# Side-chain changes in a nanobody designed against HPr

The starting design is a 118-residue nanobody (VHH), modelled against the exposed β-strands of the phosphocarrier protein HPr.

Target sequence: MKSFDYVIKDPVGMHARPAAVLAKLVKESMTDVIITANGKSVDASQLMLVMGMGIKMGTKINVTIEGAKEEEAEEKLKEFFESRL

Starting nanobody: QVKLEESGGGLVQAGGSLRLSCAASGSTHSILRIGWFRQAPGKEREFVADINSFTGRTYYADSVKGRFTIYRDNYKNTVYLQMNSLKPEDTAVYYCNARLVKTGEQYWGQGTQVTVSS

Folding the sequences together gives this model.
Amino acid sequence: MKSFDYVIKDPVGMHARPAAVLAKLVKESMTDVIITANGKSVDASQLMLVMGMGIKMGTKINVTIEGAKEEEAEEKLKEFFESRL
Amino acid sequence: QVKLEESGGGLVQAGGSLRLSCAASGSTHSILRIGWFRQAPGKEREFVADINSFTGRTYYADSVKGRFTIYRDNYKNTVYLQMNSLKPEDTAVYYCNARLVKTGEQYWGQGTQVTVSS
Repeated sequence: MKSFDYVIKDPVGMHARPAAVLAKLVKESMTDVIITANGKSVDASQLMLVMGMGIKMGTKINVTIEGAKEEEAEEKLKEFFESRL
Repeated sequence: QVKLEESGGGLVQAGGSLRLSCAASGSTHSILRIGWFRQAPGKEREFVADINSFTGRTYYADSVKGRFTIYRDNYKNTVYLQMNSLKPEDTAVYYCNARLVKTGEQYWGQGTQVTVSS
């Protein structure tokens, strides 16, 4: 299991475009990825669930990753959040 | 916190079937994976099966694939282990285990005895 926290920097927060990119990245990683924010936890591959979390600028999230390639997935997910959110 | 209560253990003849239940209560929304481990006398506790609470994806130890099925009831916060084609080597105390998102903190049930006679 890999796990990291991130504080959202994007002024709009987790809106449809980054949420769609995230869902695709998670599906392509072939790992289980769970986002926890605002007292909720959801499967990060599910675009509509992620958008329903109320993630805004300044929200602290957790990303939990499990799978055979979890180390590679963690690296790519950190890069995604740092570059896009 | 999470509390786990197992039930359904017992004595069964080889080739028989048994269903274990694990009822989860407390902060169950944080459970990443929930499933079963077992420990035979004089042996280390070993993984049997679990299910991811968010994706529904299941995983099985090689020794039980095709014989055991893990599934859950979304309405009761209960996880079941259907054990078919039981063998004497399946004799063990079966423990429910839950692992949380974020921290990976684990919770254990008290265990339920399964005895398979030849």

Residues are numbered sequentially along each chain, not by an antibody scheme. In CDR1 of the nanobody, Arg33 forms salt bridges with target Asp32 and Glu66. In CDR2, Asn52, Thr55 and Arg57 surround target Asp32, while Phe54 lies against target Ile34, Ser41 and Val42. In CDR3, Arg99 pairs with target Glu66, Val101 rests on target Ile34, and Lys102 hydrogen-bonds through the backbone to target Ser3 and Thr64.

All structures and all shifts in binding described here come from computation, not experiment. Each variant is made from, and compared with, the best design so far, called the incumbent. Changes are always in the nanobody.

## Arginine 33 to lysine and arginine 99 to lysine

Both arginines form salt bridges with target Glu66, and Arg33 also reaches target Asp32. With the two changes, predicted binding is stronger, and the variant becomes the incumbent.

Both lysines keep the bridge to Glu66, and Lys33 also packs against it while giving up Asp32. Compact ammonium groups may fit around one carboxylate more easily than broad guanidinium groups, although this variant cannot apportion the gain between the changes.

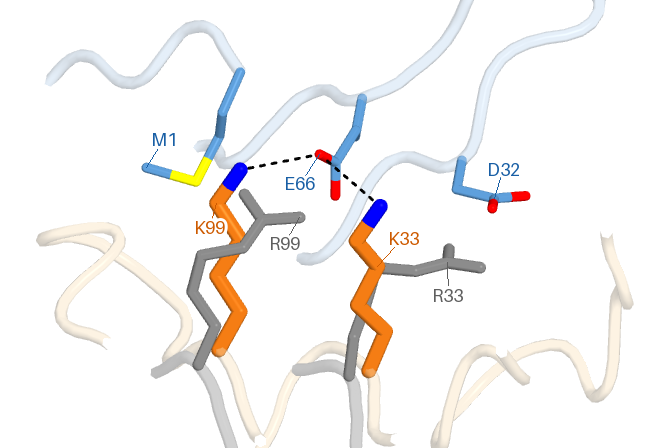
Lysines replacing arginines 33 and 99 near target Met1, Asp32 and Glu66, with old side chains gray, new ones orange and target residues blue. Each close-up shows one of several predicted models, with close polar atoms joined by dashes; the discussion ignores those that don't recur across predictions.

## Tyrosine 59 to lysine

Tyr59, in CDR2, only grazes target Asp32. The variant scores above the incumbent and takes its place, so all three lysines are carried forward.

Lys59 makes no persistent contact with HPr, which leaves the gain without a direct explanation. Longer-range attraction to the acidic patch is one possibility.

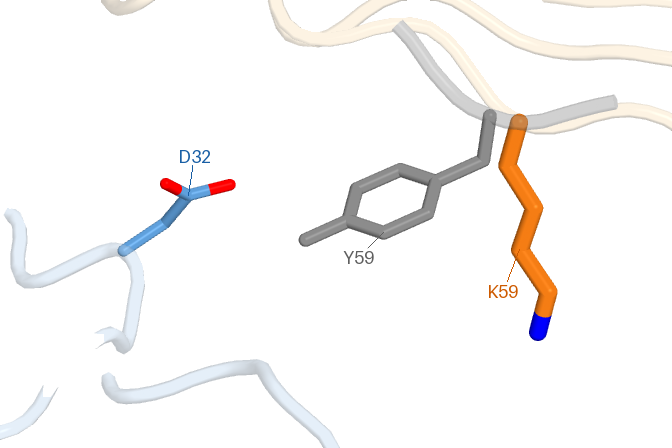
Tyrosine 59 to lysine, shown with target Asp32.

## Phenylalanine 54 to leucine

Phe54 covers target Ile34, Ser41 and Val42. The leucine variant is expected to be a weaker binder and is set aside.

Leu54 retains Ile34 and Ser41 but misses Val42, and nanobody Val101 loses its contact with Ile34. The broad ring probably fills this largely nonpolar patch more completely than a smaller aliphatic group.

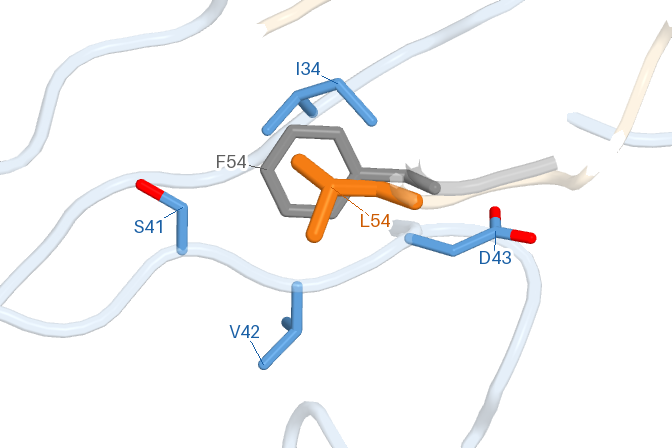
Phenylalanine 54 to leucine, shown with target Ile34, Ser41, Val42 and Asp43.

## Leucine 32 to glutamate

Nanobody Leu32, in CDR1, lightly brushes target Met1, Ile34, Thr64 and Glu66. Predicted binding is much weaker with glutamate, and the incumbent stands.

Glu32 packs on Ile34 but brings negative charge close to target Asp32 and Glu66. Nanobody Lys33 switches from Glu66 to Asp32 and Val101 gains target Thr64, while Phe54 loses target Val42 and Thr55 loses Asp32. Repulsion likely contributes, as may the cost of confining a charge beside Ile34.

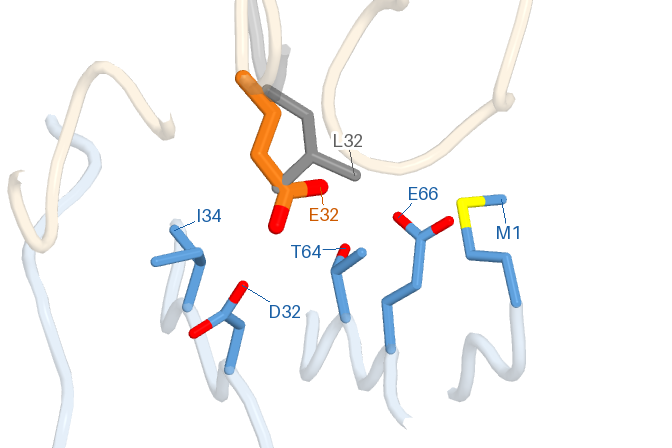
Leucine 32 to glutamate, shown with target Met1, Asp32, Ile34, Thr64 and Glu66.

## Threonine 103 to methionine

Thr103, in CDR3, makes only marginal contact with target Met1. This variant scores far below the incumbent and is dropped.

The complex can no longer be modelled with confidence, so no new contacts can be assigned. The small polar residue may support the loop's shape in a way that methionine cannot.

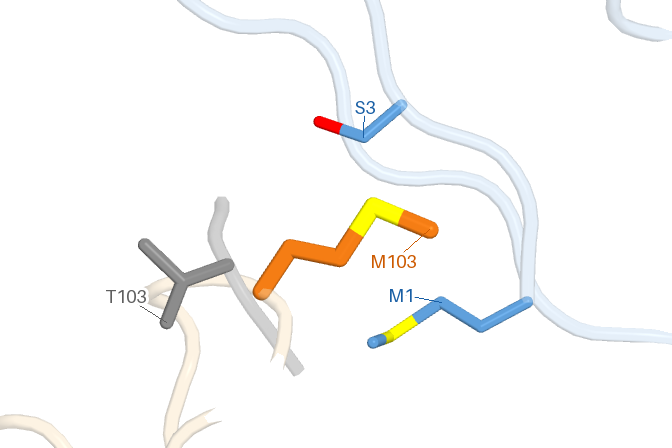
Threonine 103 to methionine, shown with target Met1 and Ser3.

## Threonine 58 to isoleucine

Thr58, in CDR2, has no lasting contact with the target. Predicted binding is essentially unchanged, and threonine is kept.

Ile58 also stays clear of HPr. Exchanging one β-branched residue for another away from the interface seems to matter little.

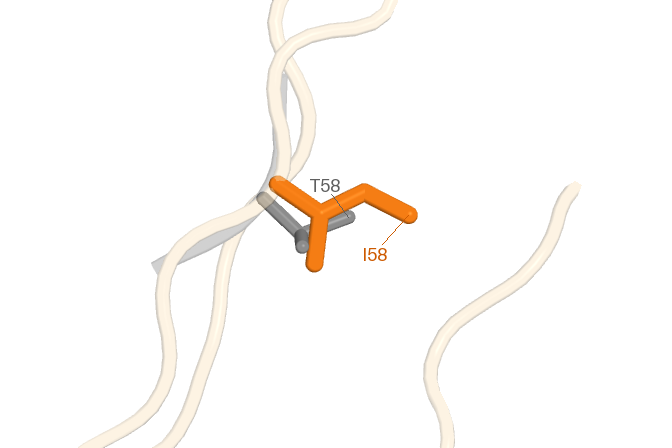
Threonine 58 to isoleucine, with no target residue close enough to be drawn.

## Threonine 55 to glycine

Thr55 packs against target Asp32. The glycine variant underperforms in silico and is not retained.

Gly55 merely skims target Asp43, and nanobody Arg57 also stops packing on Asp32. Removing the side chain probably loosens the group of CDR2 residues around that aspartate.

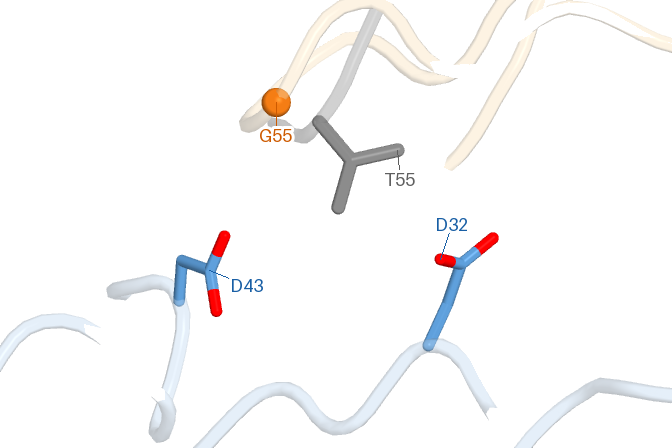
Threonine 55 to glycine, shown with target Asp32 and Asp43.

## Leucine 32 to lysine

Here nanobody Leu32, with its light contacts to target Met1, Ile34, Thr64 and Glu66, gives way to a positive side chain. The change is expected to hurt greatly, and leucine stays.

No reliable binding arrangement emerges. Since charges of both signs fare badly, repulsion from the target's acids cannot be the whole story. The position appears to need an uncharged, nonpolar residue, perhaps to seat CDR1.

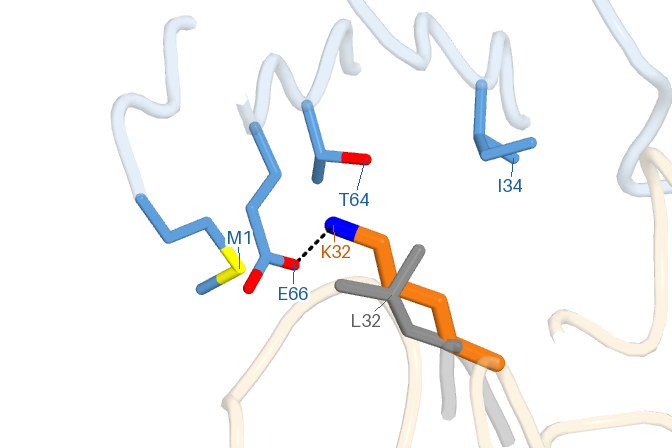
Leucine 32 to lysine, shown with target Met1, Ile34, Thr64 and Glu66.

## Phenylalanine 54 to methionine and arginine 57 to asparagine

Phe54 spans target Ile34, Ser41 and Val42, while Arg57 packs on target Asp32 and forms a salt bridge with it. Together the changes give a much weaker predicted binder, and neither is kept.

Met54 misses Val42 and nanobody Val101 loses Ile34, just as with leucine at position 54. Asn57 offers Asp32 only a hydrogen bond. Either loss could contribute, and their shares are unresolved.

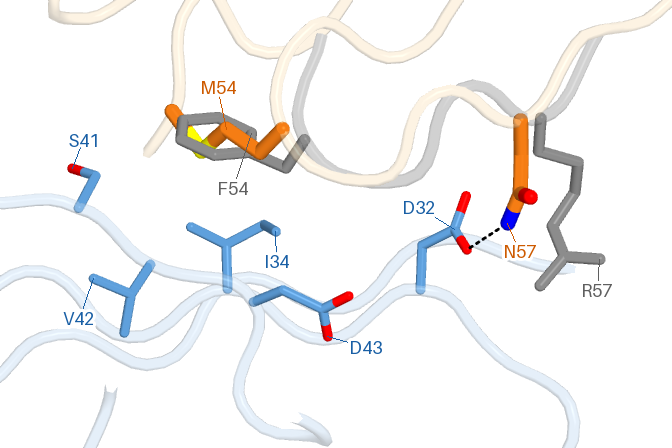
Phenylalanine 54 to methionine and arginine 57 to asparagine, shown with target Asp32, Ile34, Ser41, Val42 and Asp43.

## Leucine 100 to tryptophan

Leu100, in CDR3, scarcely reaches target Met1. The variant scores below the incumbent, which remains in place.

Trp100 is just as distant a partner for Met1, so the contacts do not account for the loss. Leucine may simply fit better within the nanobody's own loop.

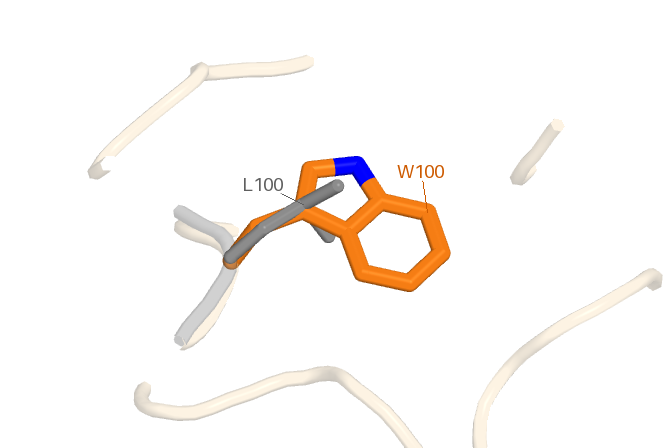
Leucine 100 to tryptophan, with no target residue close enough to be drawn.

## Lysine 33 to arginine and leucine 100 to arginine

Lys33 packs on and pairs with target Glu66, while Leu100 grazes target Met1. Predicted binding is weaker for the pair, and both changes are discarded.

Arg33 keeps Glu66 and regains the salt bridge to target Asp32, while Arg100 still only grazes Met1. An added salt bridge thus does not guarantee a better score. The cost may lie in losing Leu100, as with tryptophan, but neither change is isolated.

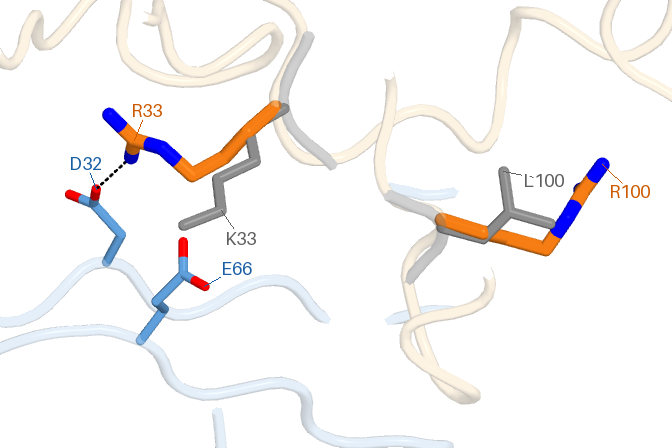
Lysine 33 to arginine and leucine 100 to arginine, shown with target Asp32 and Glu66.

## Valine 101 to proline

Val101 rests on target Ile34. The proline variant underperforms by a wide margin in silico and is rejected.

Pro101 packs on target Thr64 instead, giving up the hydrophobic contact with Ile34. Proline also restricts the backbone and lacks an amide hydrogen, which may be awkward next to the backbone hydrogen bonds of nanobody Lys102.

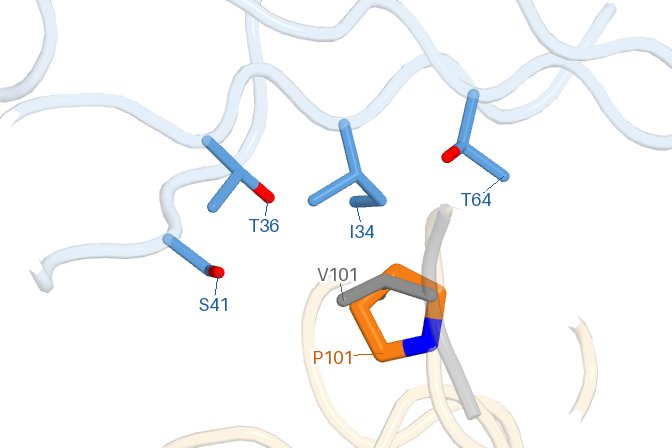
Valine 101 to proline, shown with target Ile34, Thr36, Ser41 and Thr64.

## Asparagine 52 to tyrosine and lysine 102 to asparagine

Asn52 hydrogen-bonds to target Asp32. Lys102 makes backbone hydrogen bonds to target Ser3 and Thr64 and packs on target Thr36 and Asn62. The variant is expected to be a far weaker binder and is not carried forward.

Tyr52 leaves Asp32 to hydrogen-bond and pack with target Glu66, and nanobody Thr55 loses Asp32 too. Asn102 preserves the backbone bonds and both touches and hydrogen-bonds to Asn62, but no longer reaches Thr36. Disruption around Asp32 and the shorter side chain at 102 are both plausible causes.

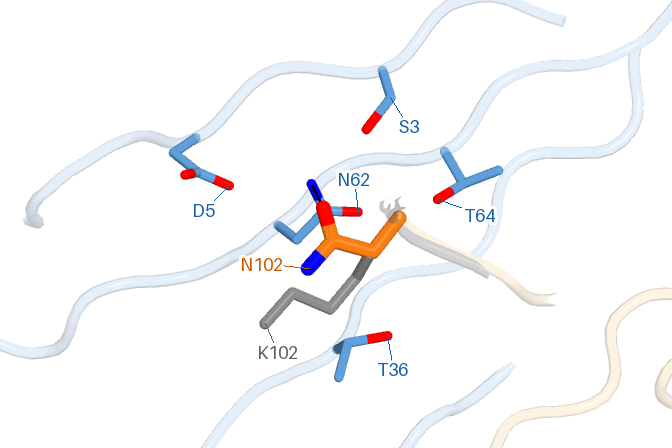
Lysine 102 to asparagine, shown with target Ser3, Asp5, Thr36, Asn62 and Thr64.

## Threonine 103 to isoleucine

Isoleucine keeps the β-branching of Thr103, which brushes target Met1, but lacks its hydroxyl. Predicted binding is much weaker, so threonine remains.

As with methionine, the model finds no dependable placement for the nanobody. Branching alone is evidently not enough. Small size or the hydroxyl may matter, though the target contacts do not reveal why.

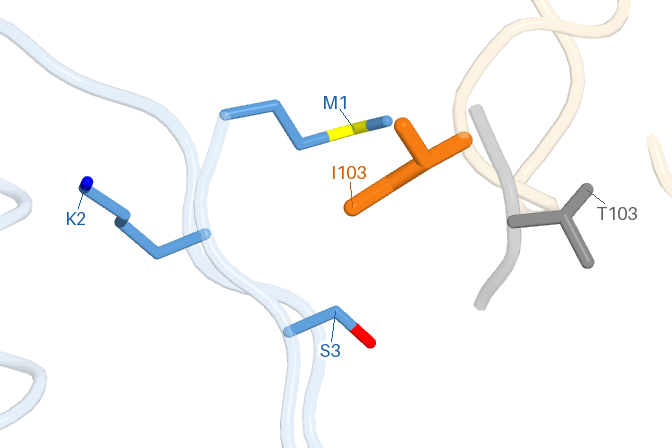
Threonine 103 to isoleucine, shown with target Met1, Lys2 and Ser3.

## Arginine 57 to histidine

Arg57 lies against target Asp32 and forms a salt bridge with it. The variant scores about level with the incumbent, and arginine is retained.

His57 still packs on Asp32 and replaces the bridge with a hydrogen bond. A full positive charge therefore seems dispensable here when packing and polar contact survive. Asparagine, in the earlier pair, supplied the hydrogen bond without the packing.

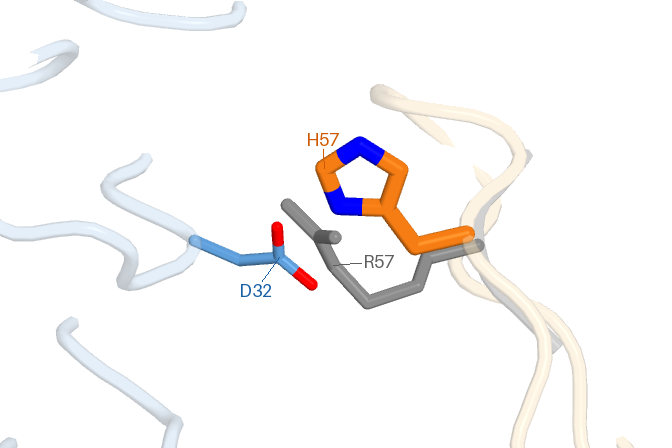
Arginine 57 to histidine, shown with target Asp32.

## Valine 101 to isoleucine and lysine 102 to tyrosine

Val101 touches target Ile34, while Lys102 engages target Ser3, Thr36, Asn62 and Thr64. In combination the changes are expected to hurt severely, and the incumbent holds.

Ile101 keeps Ile34 and adds Thr64. Tyr102 retains Asn62 and the backbone bond to Thr64 but loses Ser3 and Thr36, and nanobody Phe54 slips off target Val42. The added bulk may displace CDR3, although neither change can be singled out.

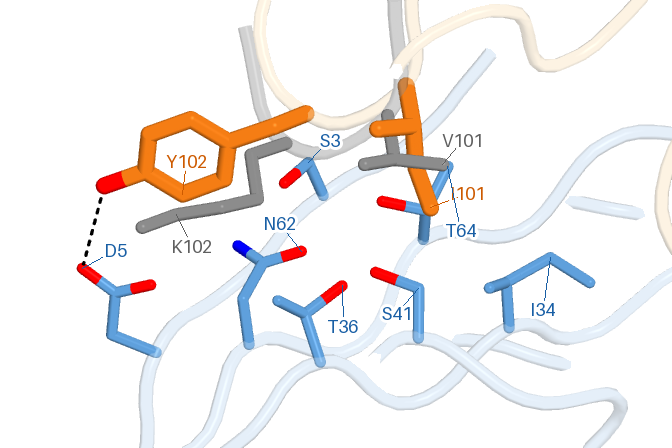
Valine 101 to isoleucine and lysine 102 to tyrosine, shown with target Ser3, Asp5, Ile34, Thr36, Ser41, Asn62 and Thr64.

## Phenylalanine 54 to leucine and lysine 99 to arginine

Phe54 sits on target Ile34, Ser41 and Val42, and Lys99 packs on target Met1 while pairing with target Glu66. This variant scores far below the incumbent and is set aside.

Leu54 again misses Val42, and nanobody Val101 again loses Ile34. Arg99 forfeits the Glu66 bridge and hardly contacts Met1. The drop exceeds that for Leu54 alone, suggesting that lysine suits position 99 better, at least in this background.

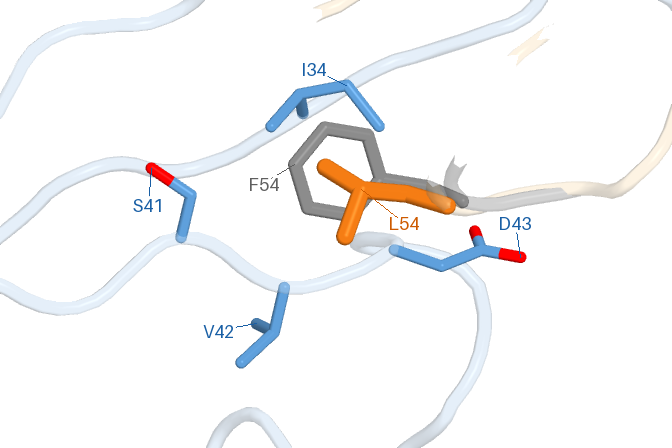
Phenylalanine 54 to leucine, shown with target Ile34, Ser41, Val42 and Asp43.

## The final design and what HPr favors

The best design carries arginine 33 to lysine, tyrosine 59 to lysine and arginine 99 to lysine. It outperforms the starting design in silico, and its interface is modelled with confidence.

Final nanobody: QVKLEESGGGLVQAGGSLRLSCAASGSTHSILKIGWFRQAPGKEREFVADINSFTGRTKYADSVKGRFTIYRDNYKNTVYLQMNSLKPEDTAVYYCNAKLVKTGEQYWGQGTQVTVSS

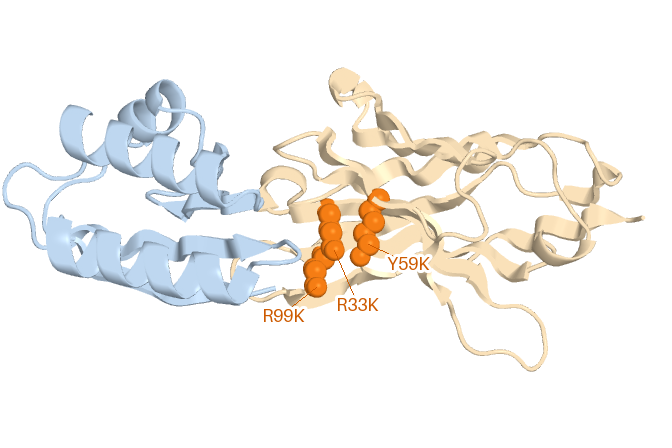
The final complex, with HPr pale blue, the nanobody pale orange and the side chains that differ from the start as orange spheres.

The predictions favor a binder that serves both the acidic and the nonpolar parts of this sheet. Target Glu66 is best met by lysines at nanobody positions 33 and 99. Target Asp32 favors a close polar surround of Asn52, Thr55 and either arginine or histidine at 57. Lysine is also preferred to tyrosine at 59, without steady contact.

Around target Ile34, the models favor the ring of nanobody Phe54, which extends to target Val42, together with the compact Val101. Nanobody Lys102 supplies backbone hydrogen bonds to target Ser3 and Thr64 and a side chain long enough to cover target Thr36 and Asn62, though it is changed only in combination.

The predictions argue against either charge at nanobody position 32, aliphatic replacements for Phe54, glycine at 55, bulkier residues at 100, proline at 101 and larger hydrophobic residues at 103. Leu32, Leu100 and Thr103 hardly contact HPr yet tolerate none of the replacements tried, so a light contact should not be read as freedom to change a residue.